# Mutating an antibody Fv against a Rhabditida DB domain-containing protein

The target was a Rhabditida protein containing a DB domain, a domain of unknown function.

Target sequence (residues written without a prefix): MTRELDFKNEKINFTTYAQFTNPNYHFRKCCENRQLPDACLSKCHFNSFTKNALQEMFFKNDPCPLEAAADIQYCAAQGKDHRNCCEKAGVGRTIAGEKCLTFCDQRPGNVTRLSWDYVPCYDRFESIKRCFYDEIKAVAIQKFTPQLEDPRYAEEIFK

Starting Fv (heavy chain H: and light chain L:, each numbered sequentially): VH: QVQLQQSGAELVRAGSSVKMSCKASGYTFTDAAINWVKQRPGQGLEWIGYIYPGDGLASYNEKFKGKTTLTVDRSSSTAYMQLRSLTSEDAAVYFCARQLFVALFYILLGFDSWGQGTTLTVSS VL: DIQMTQTTSSLSASLGDRVTISCRASQDIDKNLNWYQQKPDGTVKLLIYYSNRLQSGVPSRFSGSGSGTDYSLTISNLEHEDIATYFCQQDETLPTTFGGGTKLEIK

Modelled complex:
Amino acid sequence: MTRELDFKNEKINFTTYAQFTNPNYHFRKCCENRQLPDACLSKCHFNSFTKNALQEMFFKNDPCPLEAAADIQYCAAQGKDHRNCCEKAGVGRTIAGEKCLTFCDQRPGNVTRLSWDYVPCYDRFESIKRCFYDEIKAVAIQKFTPQLEDPRYAEEIFK
Amino acid sequence: QVQLQQSGAELVRAGSSVKMSCKASGYTFTDAAINWVKQRPGQGLEWIGYIYPGDGLASYNEKFKGKTTLTVDRSSSTAYMQLRSLTSEDAAVYFCARQLFVALFYILLGFDSWGQGTTLTVSS
Amino acid sequence: DIQMTQTTSSLSASLGDRVTISCRASQDIDKNLNWYQQKPDGTVKLLIYYSNRLQSGVPSRFSGSGSGTDYSLTISNLEHEDIATYFCQQDETLPTTFGGGTKLEIK
């Protein structure tokens, strides 16, 4: 260690701060840590994780095996419960009601057997993703802003 | 084999209502949705809505809200469509059709089994 | 609503011919495109789903292709039983919508 800061409280520069507060960094890192095939890593980005990408995996037009879909969704949420955000975003306001909030709870051990009664939740896919993105970003900003060498960048990122 | 058997042809007066049926067999009724489709000459095929027997909830094409009510009877594996306030525009052949869904992958499969159609004629 | 257009309303061909029926969507439907056959007696059968997937029990002379907004159904080696009207359907967005149909006749 060549820096005067202790290992647990090291300051980070703007480039590292921008990376660590980007939800796409955490999404991809989660997929890498779970050892998903290289063919799947391109889907571990909020712009690439789409309904169509899942359809292409299911129909085997994509080399990412469909068995990875659960891990990709887990990593998009960082394995956390986002139901509070989803409720405010109207995810529970479909004909299917509050069962749609199930997609927002990605904690380990919460397995839901999905059936046709979840089809109305389909229209909330992007709203659910937005909640994952926004909450992951907020947590990362709270965690890494104290470590930033020049705290003015925290204000720039929020703008 | 999957089969959807629809009720027979209807001749009904303008202004009244009609209720037609679609009896499913050869599969578990709660595993799939039932869609309803209208066919008039020159208009082709027009989707009315679907109903899922598992929860009894329907989703409608906005064009047909207020005109139609979709229901199911799980004990008889039968779906129903009621049309109200009939006009000459409602005279058509009406089909029911089955559709499967793969929820985790957001896949709606095609309408893979169709009923034979019910012809509705509307008299003045 | 997504409009589906089949510009050819009627098509005449000979037994053994190869025909192609076109379907265009008013916006990208991401291969969520199905093909149906309606026989003269009015019965309807699914042929192709997800642009190019052959439904179980459908002869392999039927095939589908396309992506984005442009799709087609190809019937090779036409047989007399192929006399029918063919409809495309998008199932990307509710309400699901159908093309106007293409009637195929055998000379």

All structures and changes in binding described here were computed, and none was checked by experiment.

## Trial 1: Y to M at position H:106

H:Y106, in CDR-H3, lay against L54, Y122 and F125 and made a backbone hydrogen bond to Y122. Methionine was predicted to weaken binding, so the starting design remained the reference. The variant could not be placed reliably on the target. A flexible chain may be a poor substitute for a ring among these aromatic neighbours.

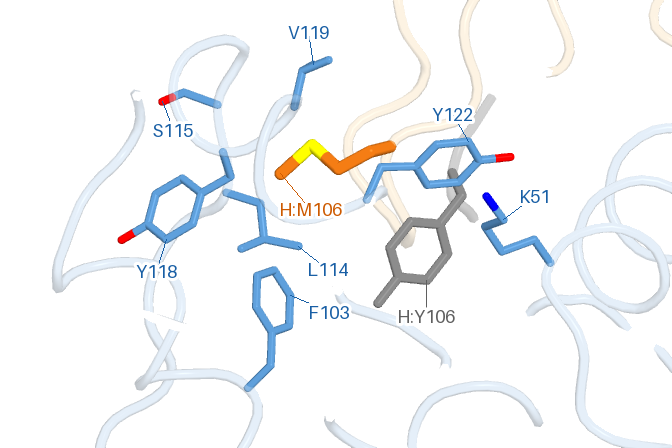
Y to M at H:106 near F103, Y118 and Y122, with the old side chain gray, the new one orange and target residues blue. Dashes in these pictures mark polar contacts in a single prediction; some don't hold up in repeat predictions, and the text doesn't count them.

## Trial 2: A to P at position H:103

H:A103, also in CDR-H3, touched L114. The proline variant was expected to be a stronger binder and became the reference. It kept the L114 contact, while L:D30 gained a backbone hydrogen bond to N52. Proline restricts the backbone and may have steadied the loop in a useful shape.

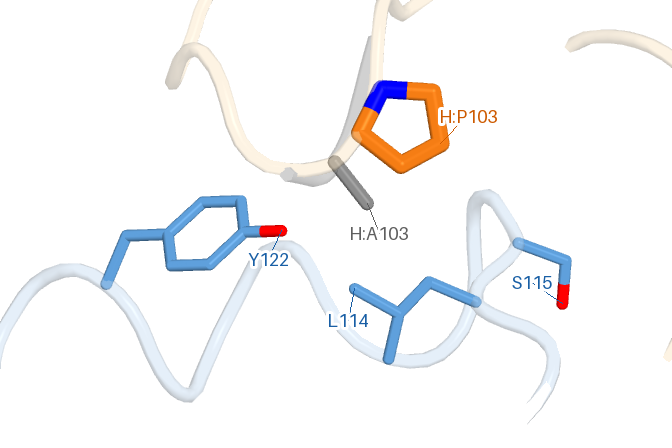
A to P at H:103, with L114, S115 and Y122.

## Trial 3: Y to P at position H:106

H:Y106 now contacted K51, L54, Y122 and F125, with a backbone hydrogen bond to Q55. Proline was predicted to weaken binding greatly and was rejected. No dependable binding geometry emerged. Losing both the aromatic ring and the backbone NH was probably too disruptive.

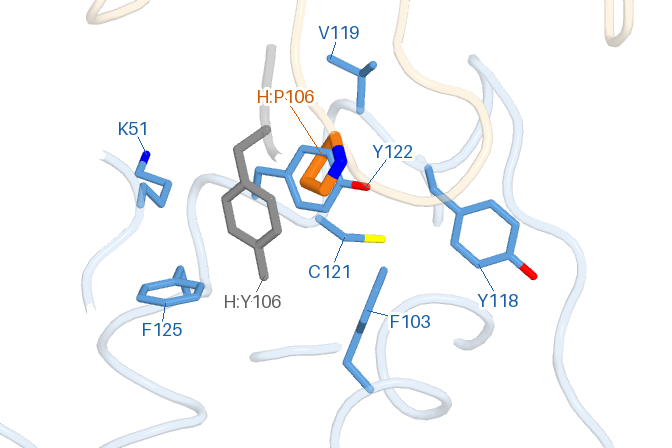
Y to P at H:106, overlaid on the earlier design's pose, with K51, F103, Y122 and F125.

## Trial 4: L to P at position H:108

H:L108 rested against W116 and V119 from CDR-H3. A weaker binder was expected with proline, and leucine stayed. The Fv shifted, with H:P108 touching Y122 and making a backbone hydrogen bond to Q55. H:A33 and H:Q99 also lost their packing against W116, suggesting that the leucine helped hold that tryptophan in place.

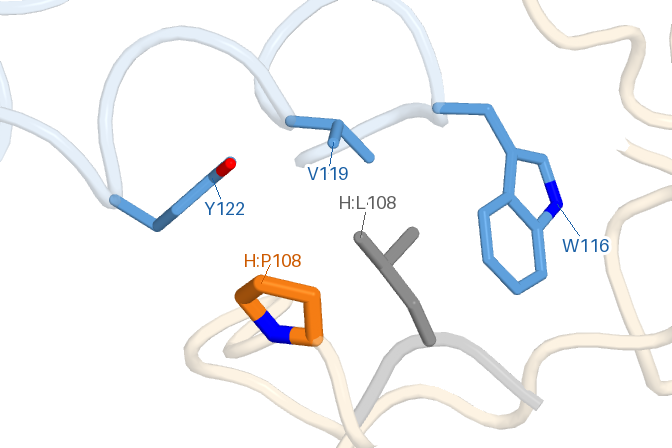
L to P at H:108, with W116, V119 and Y122.

## Trial 5: R to N at position L:53

L:R53, in CDR-L2, lay against F59 and hydrogen-bonded to its backbone. Asparagine was predicted to strengthen binding and entered the reference. It retained the F59 contact without the hydrogen bond, and L:K31 gained packing against E56. The arginine's bond was evidently dispensable, although the contacts did not clearly explain the gain.

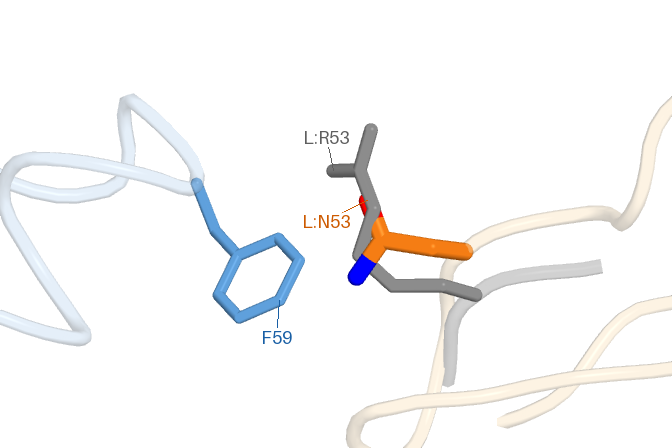
R to N at L:53, beside F59.

## Trial 6: I to L at position H:107 and D to N at position L:30

H:I107 in CDR-H3 contacted Q55, F58 and F59, while L:D30 in CDR-L1 touched N52. Together, the mutations gave what was expected to be a stronger binder, and both were carried forward. Each new residue kept the same partners. Leucine may have fitted the phenylalanines better, or removing a charge may have helped, but neither mutation was tested alone.

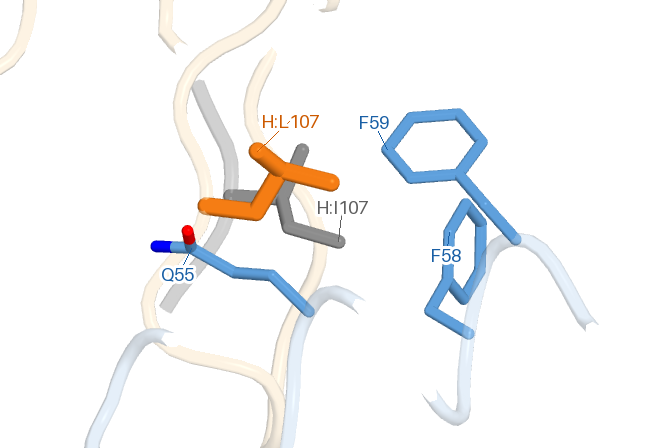
I to L at H:107, with Q55, F58 and F59.

## Trial 7: A to L at position H:33 and Y to S at position H:106

H:A33 in CDR-H1 touched W116, and the contacts of H:Y106 now also included F103. The pair was predicted to weaken binding severely and was discarded. In a shifted pose, H:L33 met V119 instead of W116, and H:S106 hydrogen-bonded to the Y118 backbone without the tyrosine's packing. Losing the ring was a plausible cause, but crowding at H:33 could also have contributed.

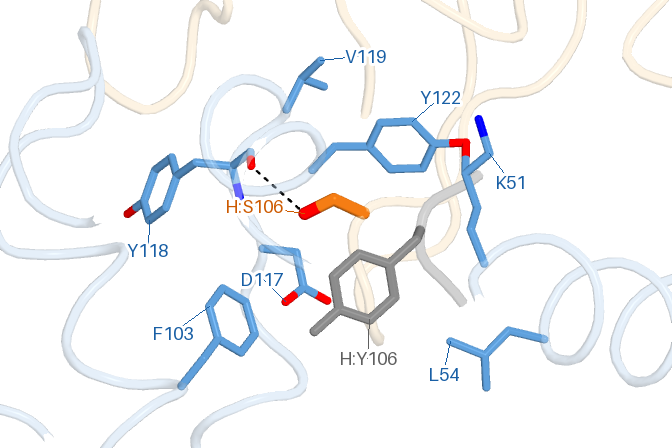
Y to S at H:106, with K51, L54, F103, Y118 and Y122.

## Trial 8: N to G at position L:30

L:N30 sat against N52. With glycine, the design was expected to be a weaker binder, so the reference stood. L:G30 made a backbone hydrogen bond to N52, while H:V102 lost one to Y122. The new bond apparently did not make up for the missing side chain, and glycine may also have loosened CDR-L1.

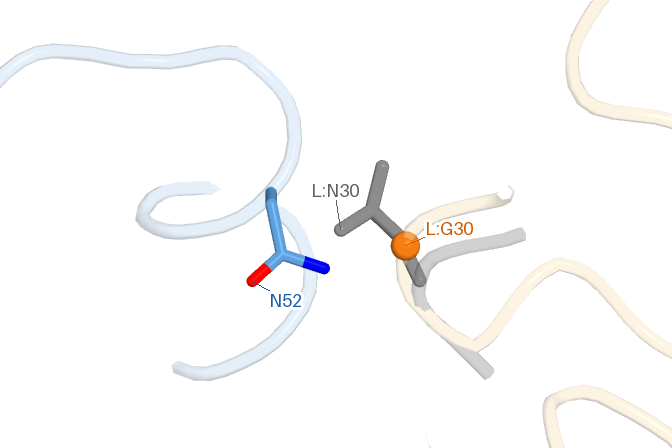
N to G at L:30, beside N52.

## Trial 9: Y to K at position H:50

H:Y50, in CDR-H2, leaned on W116. The prediction for lysine was weaker binding, and tyrosine was retained. H:K50 only grazed W116, and although H:D55 gained a salt bridge with K99, H:Y52 lost contact with D117. A broad ring probably supported the tryptophan better than a slender, charged chain.

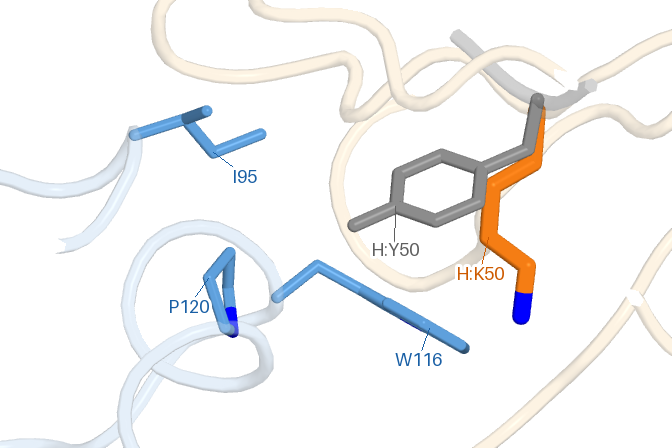
Y to K at H:50, with I95, W116 and P120.

## Trial 10: N to S at position L:53

L:N53 contacted F59. Serine was predicted to weaken binding and was not kept. It still touched F59, so the contacts offered no clear explanation. With both arginine and serine faring worse, an intermediate size may suit this position.

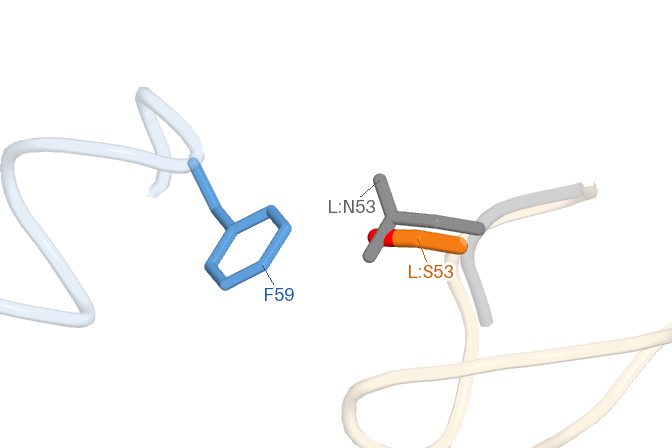
N to S at L:53, beside F59.

## Trial 11: K to T at position L:31

L:K31, in CDR-L1, lay along E56 and formed a salt bridge with it. The threonine variant was expected to be a much weaker binder, and lysine stayed. L:T31 hydrogen-bonded to E56, while H:V102 lost its backbone bond to Y122. A short, neutral side chain apparently could not replace lysine's charge and reach.

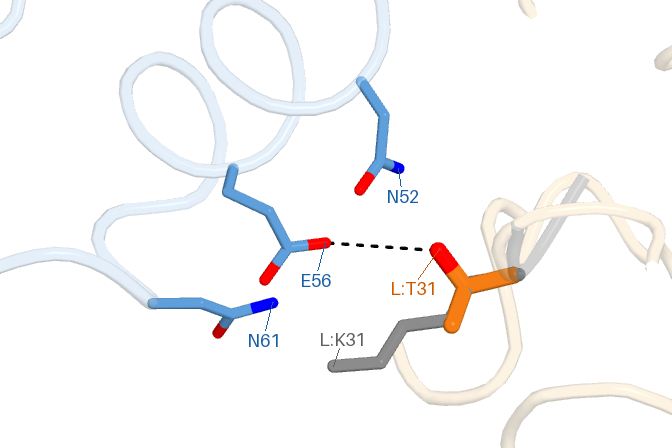
K to T at L:31, with N52, E56 and N61.

## Trial 12: Y to L at position H:52

H:Y52, in CDR-H2, touched W116 and D117. Leucine was predicted to strengthen binding, making this variant the reference. H:L52 kept those partners and added I95 and P120. Nearby, H:P53 met W116, H:G54 made a backbone hydrogen bond to D117, and H:D55 formed a salt bridge with K99. The smaller side chain probably let the whole loop settle closer.

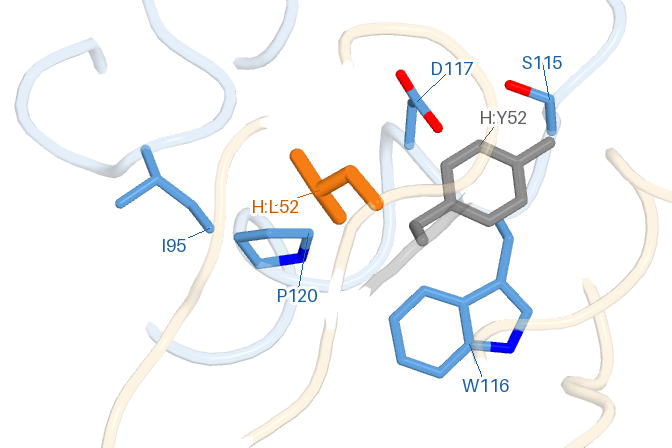
Y to L at H:52, with I95, W116, D117 and P120.

## Trial 13: N to H at position L:30

L:N30 still rested against N52. Histidine left predicted binding essentially unchanged, and the reference kept asparagine. L:H30 made the same contact, suggesting that either polar side chain could supply what glycine had lacked.

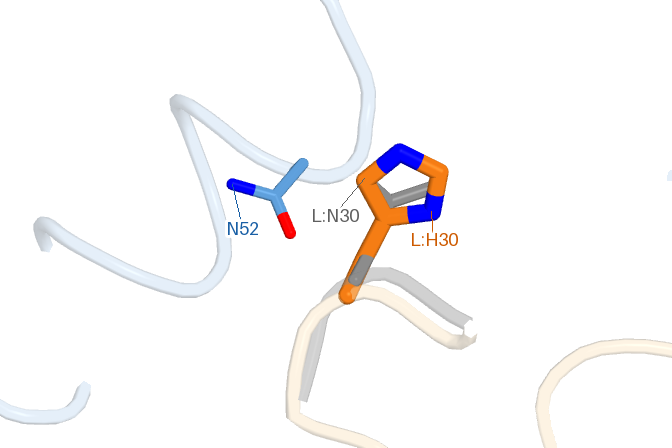
N to H at L:30, beside N52.

## Trial 14: L to M at position H:52

H:L52 contacted I95, W116, D117 and P120. The methionine variant was expected to bind about equally well, so leucine remained. H:M52 preserved all those partners, though H:Q99 lost its packing against W116. The site seemed to accept either medium-sized hydrophobic chain.

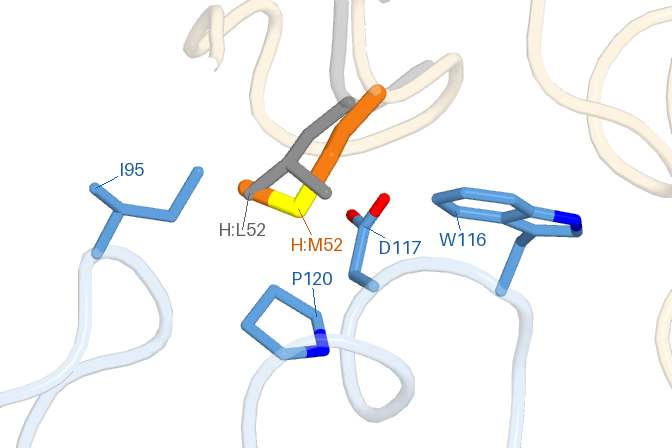
L to M at H:52, with I95, W116, D117 and P120.

## Trial 15: F to P at position H:105 and Y to F at position H:106

In CDR-H3, H:F105 touched L54, F58, L66 and A69, while H:Y106 contacted K51, L54, F103, Y122 and F125 and made a backbone bond to Q55. Binding was predicted to weaken sharply, and neither mutation was kept. H:P105 no longer reached L66 or A69, and H:F106 touched F103, L114 and Y122 without the Q55 bond. Proline may have reshaped the loop, but its effect could not be separated from the loss of tyrosine's hydroxyl.

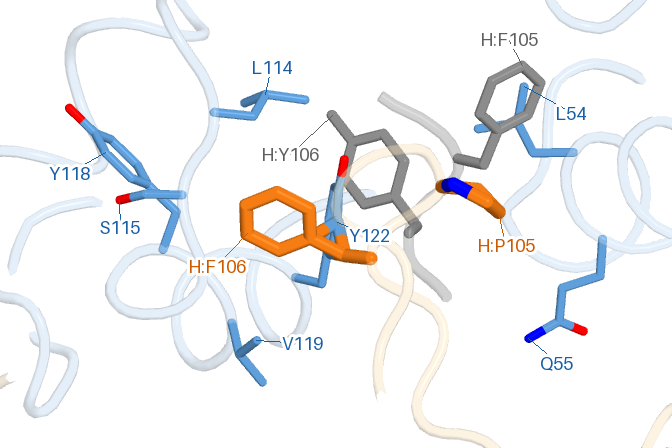
F to P at H:105 and Y to F at H:106, with L54, Q55, L114 and Y122.

## Trial 16: G to H at position H:54

H:G54, in CDR-H2, made a backbone hydrogen bond to D117. A far weaker binder was expected with histidine, which was rejected. H:H54 found no lasting partner, H:Y50 and H:P53 lost W116, and H:L52 lost I95. The loop's close approach probably depended on glycine's small size or backbone freedom.

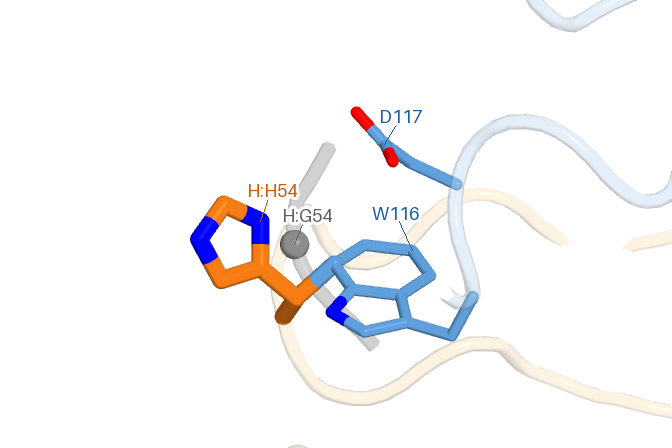
G to H at H:54, with W116 and D117.

## Trial 17: A to S at position H:33

H:A33 lay against W116. Serine was predicted to weaken binding, leaving the reference unchanged. H:S33 held no consistent target contact, and H:G54 and H:D55 lost their backbone bonds to D117. A hydroxyl may have been unwelcome in this nonpolar spot, unsettling neighbouring CDR-H2.

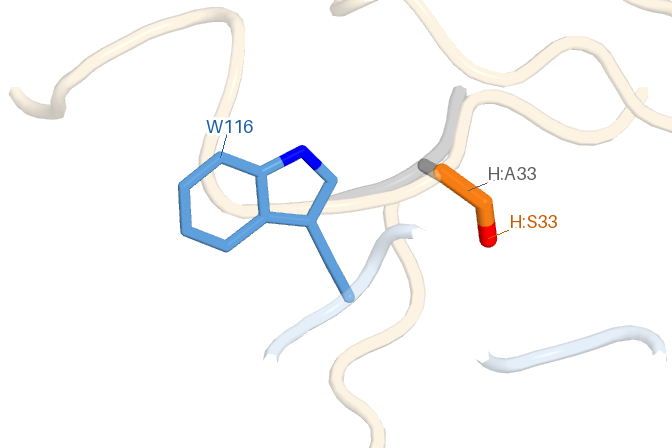
A to S at H:33, beside W116.

## The resulting design

The best design came from trial 12. It carried Y to L at H:52, A to P at H:103, I to L at H:107, D to N at L:30 and R to N at L:53. Its interface was modelled with confidence, and it was expected to be a much stronger binder than the starting Fv.

Final sequence: VH: QVQLQQSGAELVRAGSSVKMSCKASGYTFTDAAINWVKQRPGQGLEWIGYILPGDGLASYNEKFKGKTTLTVDRSSSTAYMQLRSLTSEDAAVYFCARQLFVPLFYLLLGFDSWGQGTTLTVSS VL: DIQMTQTTSSLSASLGDRVTISCRASQDINKNLNWYQQKPDGTVKLLIYYSNNLQSGVPSRFSGSGSGTDYSLTISNLEHEDIATYFCQQDETLPTTFGGGTKLEIK

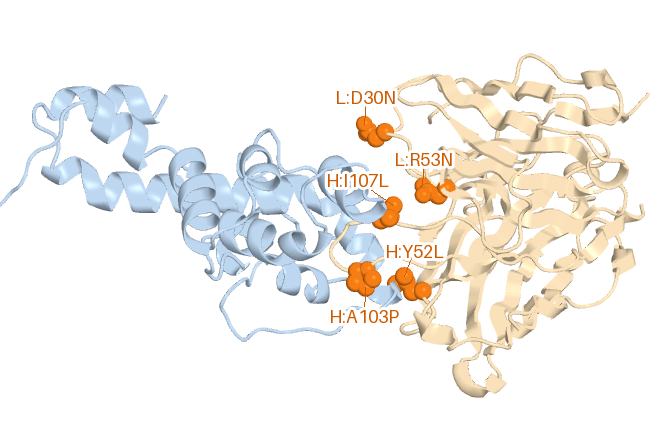
The final complex, with the target pale blue, the binder pale orange and side chains that differ from the start as orange spheres.

## What the predictions favored

At the hydrophobic surface formed by L54, F58, F59, Y122 and F125, the predictions favored large nonpolar and aromatic side chains in CDR-H3. Tyrosine at H:106 stood out, since every variant lacking it fared worse. H:F105 and H:L107 covered adjacent ground, though their individual contributions were not isolated. Proline helped at H:103 but was best avoided at H:106 and H:108.

Around W116, the preferred set was a small nonpolar residue at H:33, a ring at H:50, leucine or methionine at H:52, and leucine at H:108. Glycine at H:54 appeared to let the backbone reach D117. Serine at H:33, lysine at H:50 and histidine at H:54 were all disfavored.

On the light chain, the predictions favored positively charged L:K31 opposite E56, asparagine or histidine at L:30 against N52, and asparagine at L:53 beside F59. Shortening these side chains to threonine, glycine and serine, respectively, weakened predicted binding, even where a new hydrogen bond appeared.